The target is a DUF2620 domain-containing protein from Enterobacterales.

Target sequence: MKKIGVAGLQRELIKQTIETAAPGSFEVFIYNDMDAALKVKSGQLDYYIGACNTGAGAALSIAIAVIGYNRSCTIAKPGIKAKEEQIARLVSEGKVAFGLSVEHIEHAIPLLVNYLK

Starting minibinder sequence: LSAGHRRFLRQLHQALLENANTEEDRRQVRRVMREFNREAENSGARIITGEILLEAESGVWVLFILTLTRNEDGSITIWVRARYVPPQ

Co-folded model of the target and the binder:
């Protein structure tokens, strides 16, 4: 069972949305951003999801610093919904750390976790 | 600074070193982190900042902005922002 660390703004909503969209598919843990990022780097978590106001805020910044730019991405920005094709491509490229703006959690998270299964 | 703040800064320093791909960038990380830590321990300033510009891969640059804020309630917040720097 894959393990997801959630951090940043509204992380409880992210967790609930994952559990609703993909019941029984993931173990979802709420951590602070540094701890979650370090656990992804060490292999204790498979994925990092962090929400903020811009999709590239403090939560994703820690992931970029710890996990690396090449394995991190933004899937939804203010005013711009996630596109399923883009999410599929990012996951196929090996991205493991995902940032999004909080307004898109309920739309983007179900799309994302469908590809992370 | 609390023990937790010092641990966070040590972990951040190591992570930035691991993401630096050139010796020049590693020297920058060491210099900026040393100065930031010195100011954090010795300065009473309400806001302390540091900037580190790393080449993540050829032609791709990421700017890391470090901030320490001494809040009105006496607490300390340390946070990091990273953003893409467009080519020239």
């Amino acid at each position: 069972m894959k393990k997801i660390g959630v951090a940043g703004l509204q992380r409880e909503l992210i967790k609930q949305t994952i559990e609703t969209a993909a019941p029984g598919s993931f173990e979802v843990f709420i951590y602070n951003d540094m701890d979650a990022a370090l656990k992804v780097k060490s292999g204790q978590l498979d994925y990092y999801i962090g929400a903020c106001n811009t999709g590239a805020g403090a939560a994703l910044s820690i992931a970029i610093a710890v996990i690396g730019y090449n394995r991190s991405c933004t899937i939804a920005k203010p005013g711009i919904k996630a596109k399923e094709e883009q999410i599929a491509r990012l996951v196929s490229e090996g991205k493991v750390a995902f940032g999004l703006s909080v307004e898109h959690i309920e739309h983007a998270i179900p799309l994302l976790v469908n590809y992370l299964k | 600074l609390s023990a937790g703040h010092r641990r966070f800064l040590r972990q951040l320093h190591q992570a930035l070193l691991e993401n630096a791909n050139t010796e020049e960038d590693r020297r920058q990380v060491r210099r900026v982190m040393r100065e930031f830590n010195r100011e954090a321990e010795n300065s009473g300033a309400r806001i302390i900042t540091g900037e580190i510009l790393l080449e993540a891969e050829s032609g791709v640059w990421v700017l890391f902005i470090l901030t320490l804020t001494r809040n009105e309630d006496g607490s300390i917040t340390i946070w990091v922002r990273a953003r893409y720097v467009p080519p020239q």

Every verdict on binding is a prediction drawn from a modeled interface, so neither structures nor outcomes are measured.

Could you tell me whether V80→L improves this binder's affinity for the target?

Result: Yes, predicted affinity improves greatly. On the binder's third strand, V80 rests against the target's I62, while leucine reaches both I62 and S61. The longer nonpolar side chain probably fills the space beside this target helix more completely. This mutant becomes the baseline on which further substitutions are made.

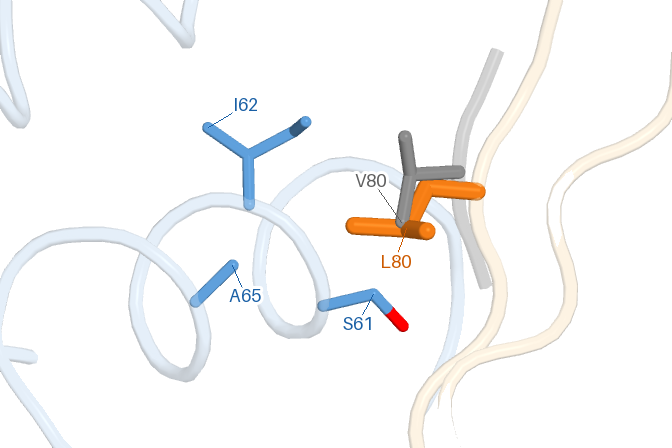
V80→L beside target S61, I62 and A65, with the old side chain gray, the new one orange and target residues blue. Dashes in these pictures mark polar contacts in a single prediction; the text follows the consensus of the predictions, so the two can differ.

Is there any binding penalty from L80→E together with R81→N?

Result: Yes, a large predicted penalty. The binder sits differently, with E80 touching target G57 and hydrogen bonding to S61, but no longer meeting I62. Its strand neighbor at position 81 only grazes the target in either form. Putting a charge in a nonpolar contact may be costly, though the two substitutions cannot be judged separately. The baseline stays.

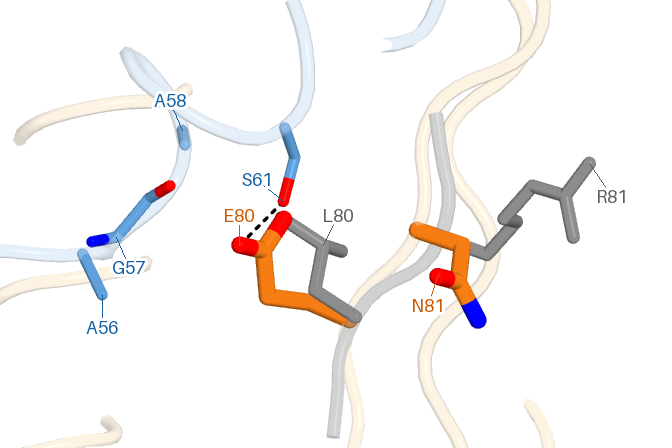
L80→E and R81→N, with the old binder overlaid on the new pose, near target A56, G57, A58 and S61.

Does pairing F64→L with R81→G weaken or strengthen binding to the target?

Result: It sharply weakens modeled binding. F64, on the binder's second strand, lies against target I64 and A65, whereas leucine finds no lasting contact. Binder position 81 remains marginal. New hydrogen bonds, from binder N19 to target K41 and from the L80 backbone to target S61, do not compensate. The lost aromatic ring is a plausible cause, but glycine may also loosen the third strand. Neither substitution is kept.

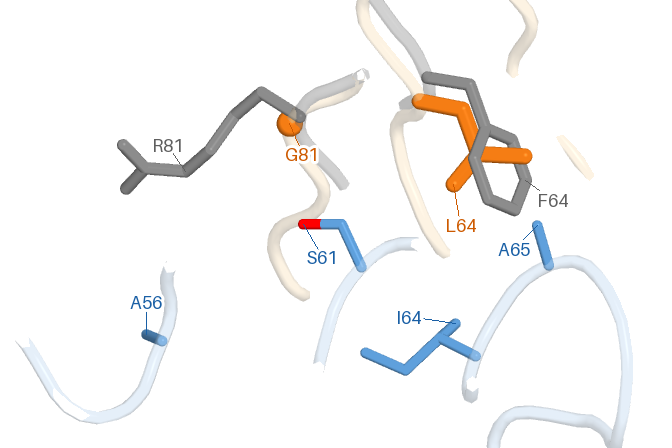
F64→L and R81→G with target A56, S61, I64 and A65.

Does L12→Q do anything to binding at all?

Result: Yes, predicted binding is far weaker. L12, in the binder's first helix, only brushes target M34 and A65, yet the mutant cannot be placed reliably on the target. Such light contacts hardly explain the loss; perhaps leucine helps hold the helix in position in a way that polar glutamine cannot. L12 stays.

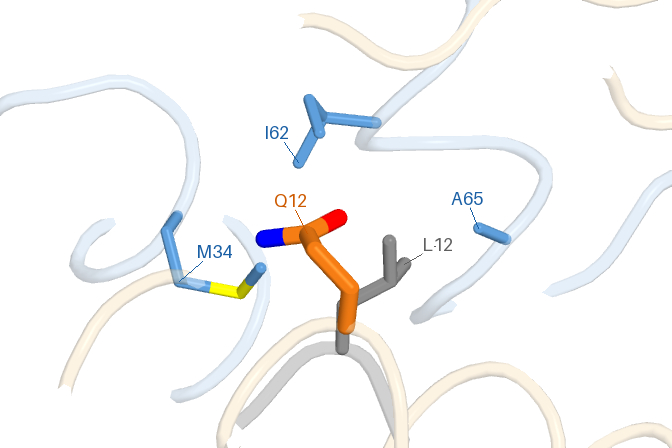
L12→Q, overlaid on the baseline pose, near target M34, I62 and A65.

Would you tell me whether A15→F plus N19→I improves affinity?

Result: No, computed affinity drops steeply. In the first helix, A15 touches target V66, and phenylalanine adds M34 and L38. Isoleucine also meets V66, but its side chain cannot make N19's hydrogen bonds to the target backbone at A65 and V66.

The binder shifts: its V62 and Y84 gain contact with target A65 and I64, respectively, while its F8 loses target I62 and its Q11 loses M34 and L38. The new packing seems to come at the expense of better interactions, and the pair is dropped.

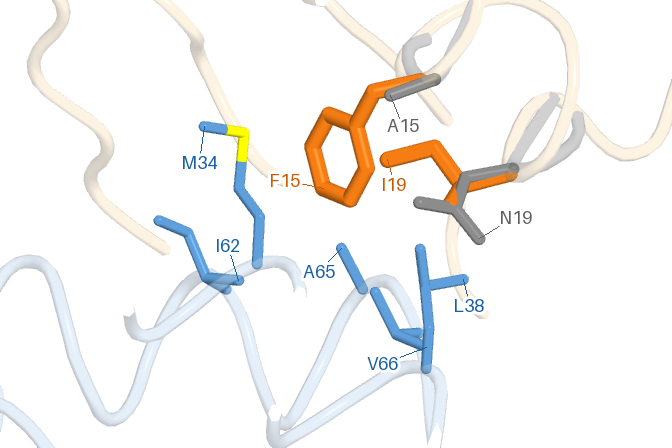
A15→F and N19→I, with the old binder overlaid on the new pose, near target M34, L38, I62, A65 and V66.

Any binding penalty from A15→M alone?

Result: Yes, a heavy penalty is predicted. The binder adopts another pose, in which methionine meets target A58, A59 and I62 instead of V66. This suggests that the original arrangement has too little room for a long side chain here. The baseline keeps A15.

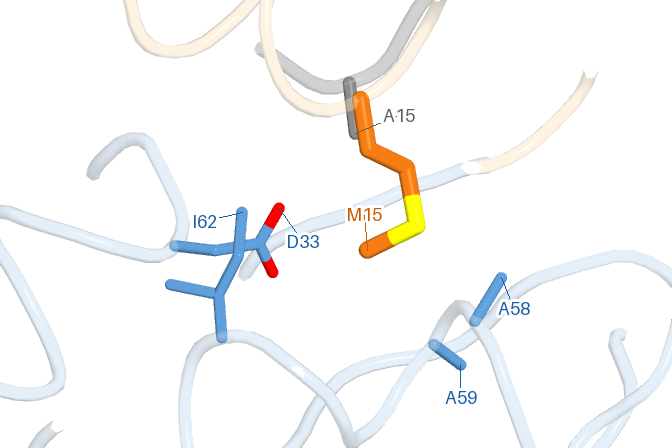
A15→M, with the old binder overlaid on the new pose, near target D33, A58, A59 and I62.

Does E57→K weaken or strengthen binding?

Result: Neither; predicted binding is about steady. This binder loop residue only skims target N70, whether it is glutamate or lysine. Reversing a charge probably matters little at such a loose contact with an uncharged partner. The baseline is unchanged.

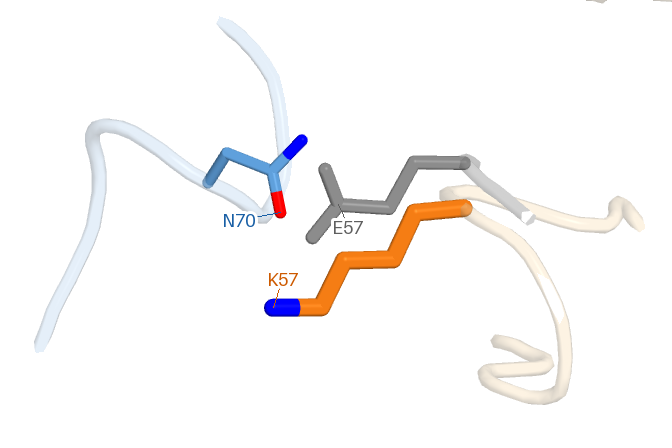
E57→K beside target N70.

Does combining F8→L and L12→I do anything to binding?

Result: Yes, it greatly weakens modeled binding. In the baseline's first helix, F8 sits against target M34 and I62, and L12 lightly touches M34 and A65. The mutant has no dependable pose. Both replacements are hydrophobic, so size and shape appear to matter too, although neither can be singled out. Both are discarded.

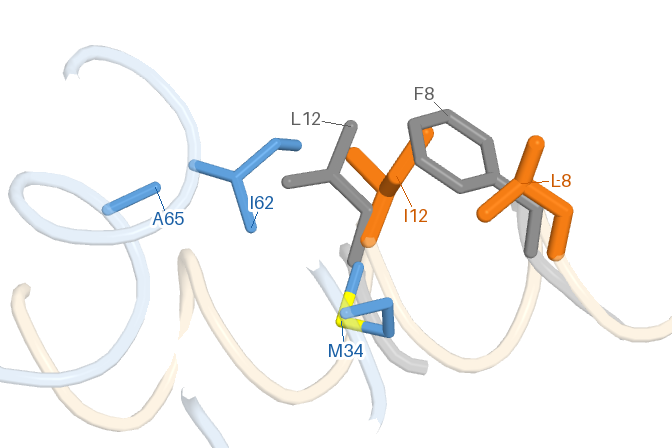
F8→L and L12→I, overlaid on the baseline pose, near target M34, I62 and A65.

May I ask whether F8→K with L80→F improves affinity?

Result: No, expected affinity falls a long way. Binder F8 and L80 both touch target I62 in the baseline, and with both replaced the binder's placement becomes uncertain. Lysine would bring a charge to a nonpolar patch, and phenylalanine may overfill the space that suits leucine. Either or both could be responsible, and the baseline stands.

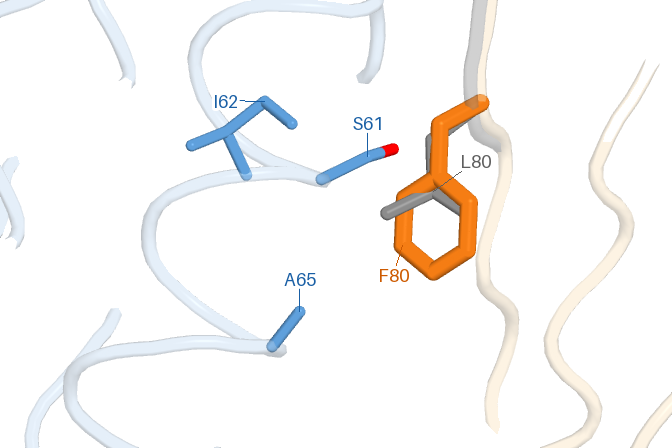
L80→F, overlaid on the baseline pose, near target S61, I62 and A65.

Does Q11→M carry any binding penalty?

Result: Yes, a large one in the prediction. Q11, in the first helix, lies against target M34 and L38. Methionine might seem a natural partner for these nonpolar residues, but the binder settles differently and M11 meets target T54 instead. The contacts do not reveal why it moves. Q11 is retained.

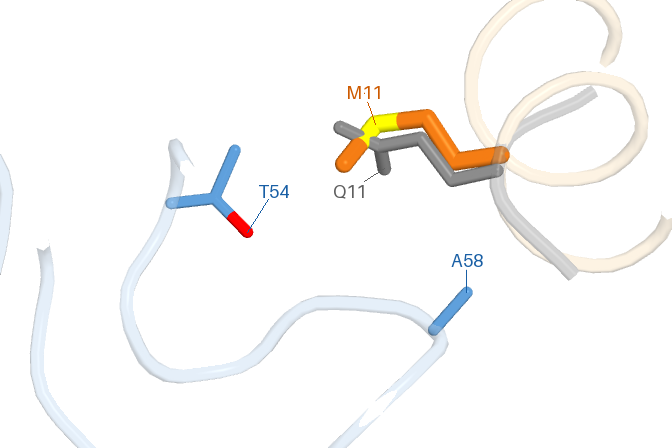
Q11→M, with the old binder overlaid on the new pose, near target T54 and A58.

Does Y84→E weaken or strengthen binding to the target?

Result: It strengthens predicted binding. On the third strand, Y84 leans against target Y69, while glutamate forms a hydrogen bond with it. A carboxylate is a good acceptor for a tyrosine hydroxyl, which may explain the gain even though binder N19 loses its hydrogen bond to the backbone of target V66. The baseline now carries V80→L and Y84→E.

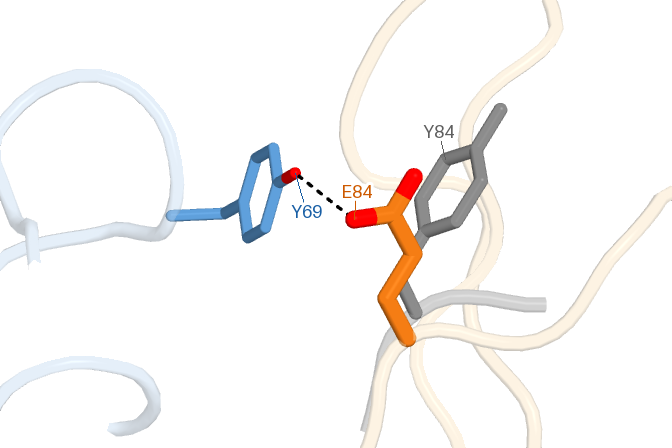
Y84→E beside target Y69.

Does N19→W affect binding at all?

Result: Yes, computed binding is much weaker. From the first helix, N19 hydrogen bonds to the backbone of target A65; with tryptophan, no trustworthy pose emerges. The bulky ring probably cannot reproduce the small amide's close approach to the backbone. N19 stays.

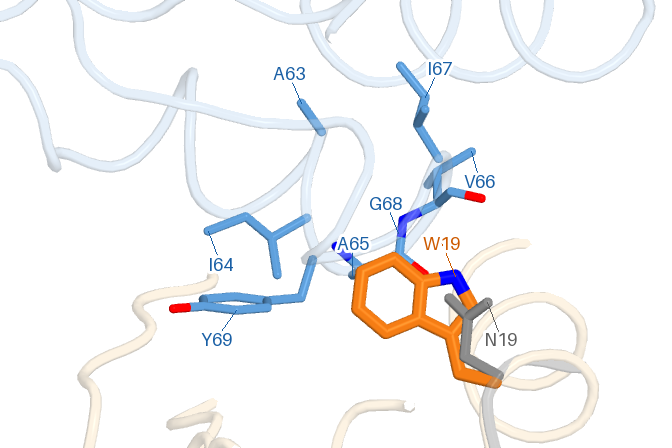
N19→W, overlaid on the baseline pose, near target residues A63 through Y69.

Could you say whether V32→T improves affinity?

Result: No, predicted affinity is essentially steady. Position 32 lies in the binder's second helix, and neither valine nor the similarly shaped threonine keeps contact with the target. A hydrogen bond appears elsewhere, between binder E57 and target N70, without a clear benefit. The substitution is not carried forward.

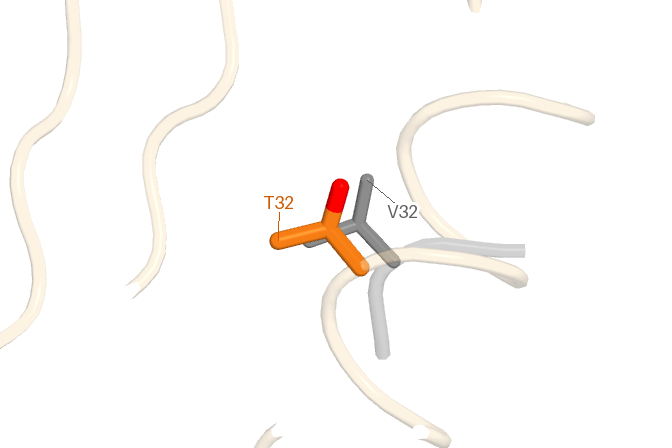
V32→T, with no target residue near enough to be drawn.

Any binding penalty from E84→W?

Result: Yes, a penalty is predicted. Tryptophan rests against target Y69 but gives up glutamate's hydrogen bond to it. Both aromatic residues tried at this strand position fare worse than glutamate, suggesting that Y69 is better served here by a charged acceptor than by another ring. The baseline keeps E84.

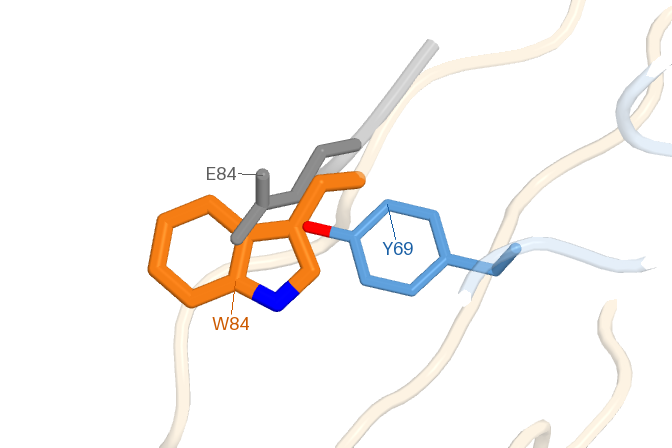
E84→W beside target Y69.

Does A15→V weaken or strengthen binding?

Result: It weakens modeled binding. Even this modest enlargement changes the pose, with valine touching target A59 and I62 where alanine meets V66. As with methionine, and with phenylalanine in the double mutant, the likely difficulty is that the first helix lies too close to the target to take extra bulk. A15 remains.

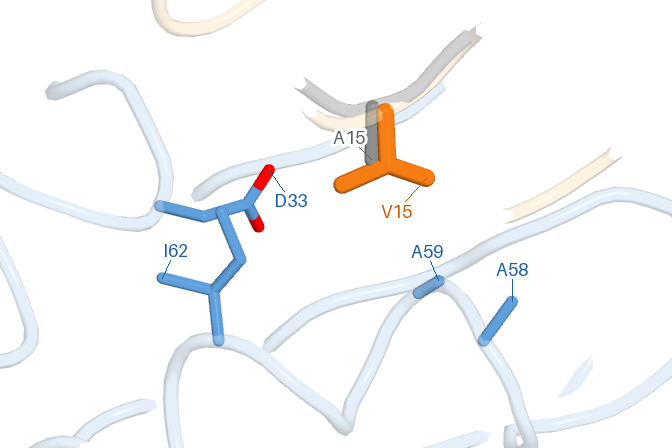
A15→V, with the old binder overlaid on the new pose, near target D33, A58, A59 and I62.

Do L53→R and W79→V together do anything to binding?

Result: Yes, they strengthen predicted binding. Position 53, on the first strand, has no stable target contact before or after. On the third strand, W79 has none either, and valine just grazes target A58. The gains appear elsewhere: binder S58 hydrogen bonds to target N70, and binder R81 settles against target G57. The effect is probably indirect and cannot be assigned to either substitution. Both are kept.

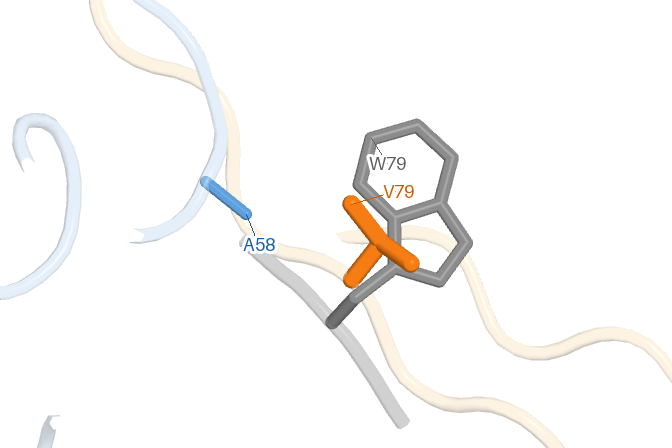
W79→V beside target A58.

The best design overall combines L53→R, W79→V, V80→L and Y84→E, and is predicted to bind far better than the start.

Final sequence: LSAGHRRFLRQLHQALLENANTEEDRRQVRRVMREFNREAENSGARIITGEIRLEAESGVWVLFILTLTRNEDGSITIVLRAREVPPQ

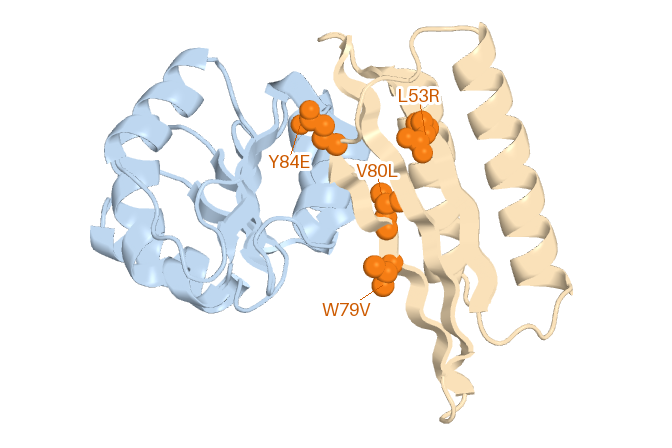
The whole final complex, with the target pale blue, the binder pale orange and side chains that differ from the start as orange spheres.

What does this target want from a binder?

The predictions favor closely fitted, mostly nonpolar contacts with its helices. On the binder's first helix, that means aromatic F8 against target M34 and I62, glutamine at 11 against M34 and L38, small A15 against V66, and L16 against A65. On the binder's strands, they favor leucine over valine at 80 beside target S61 and I62, and the best design keeps aromatic F64 against target I64 and A65.

The favored polar contacts are a compact amide at binder position 19 for the backbone of target A65, and glutamate at 84 for target Y69. Other contacts in the final model are untested by substitution: binder E18 forms a salt bridge with target K41, binder S58 and the A82 backbone hydrogen bond to target N70 and S61, respectively, and binder A56, V60 and V62 gather around target Y69.

The predictions argue against anything larger than alanine at binder position 15, methionine at 11, glutamine at 12, tryptophan at 19 and aromatic rings at 84. Replacing F8 or F64, or putting glutamate or phenylalanine at 80, also looks unfavorable, though that evidence comes only from double mutants.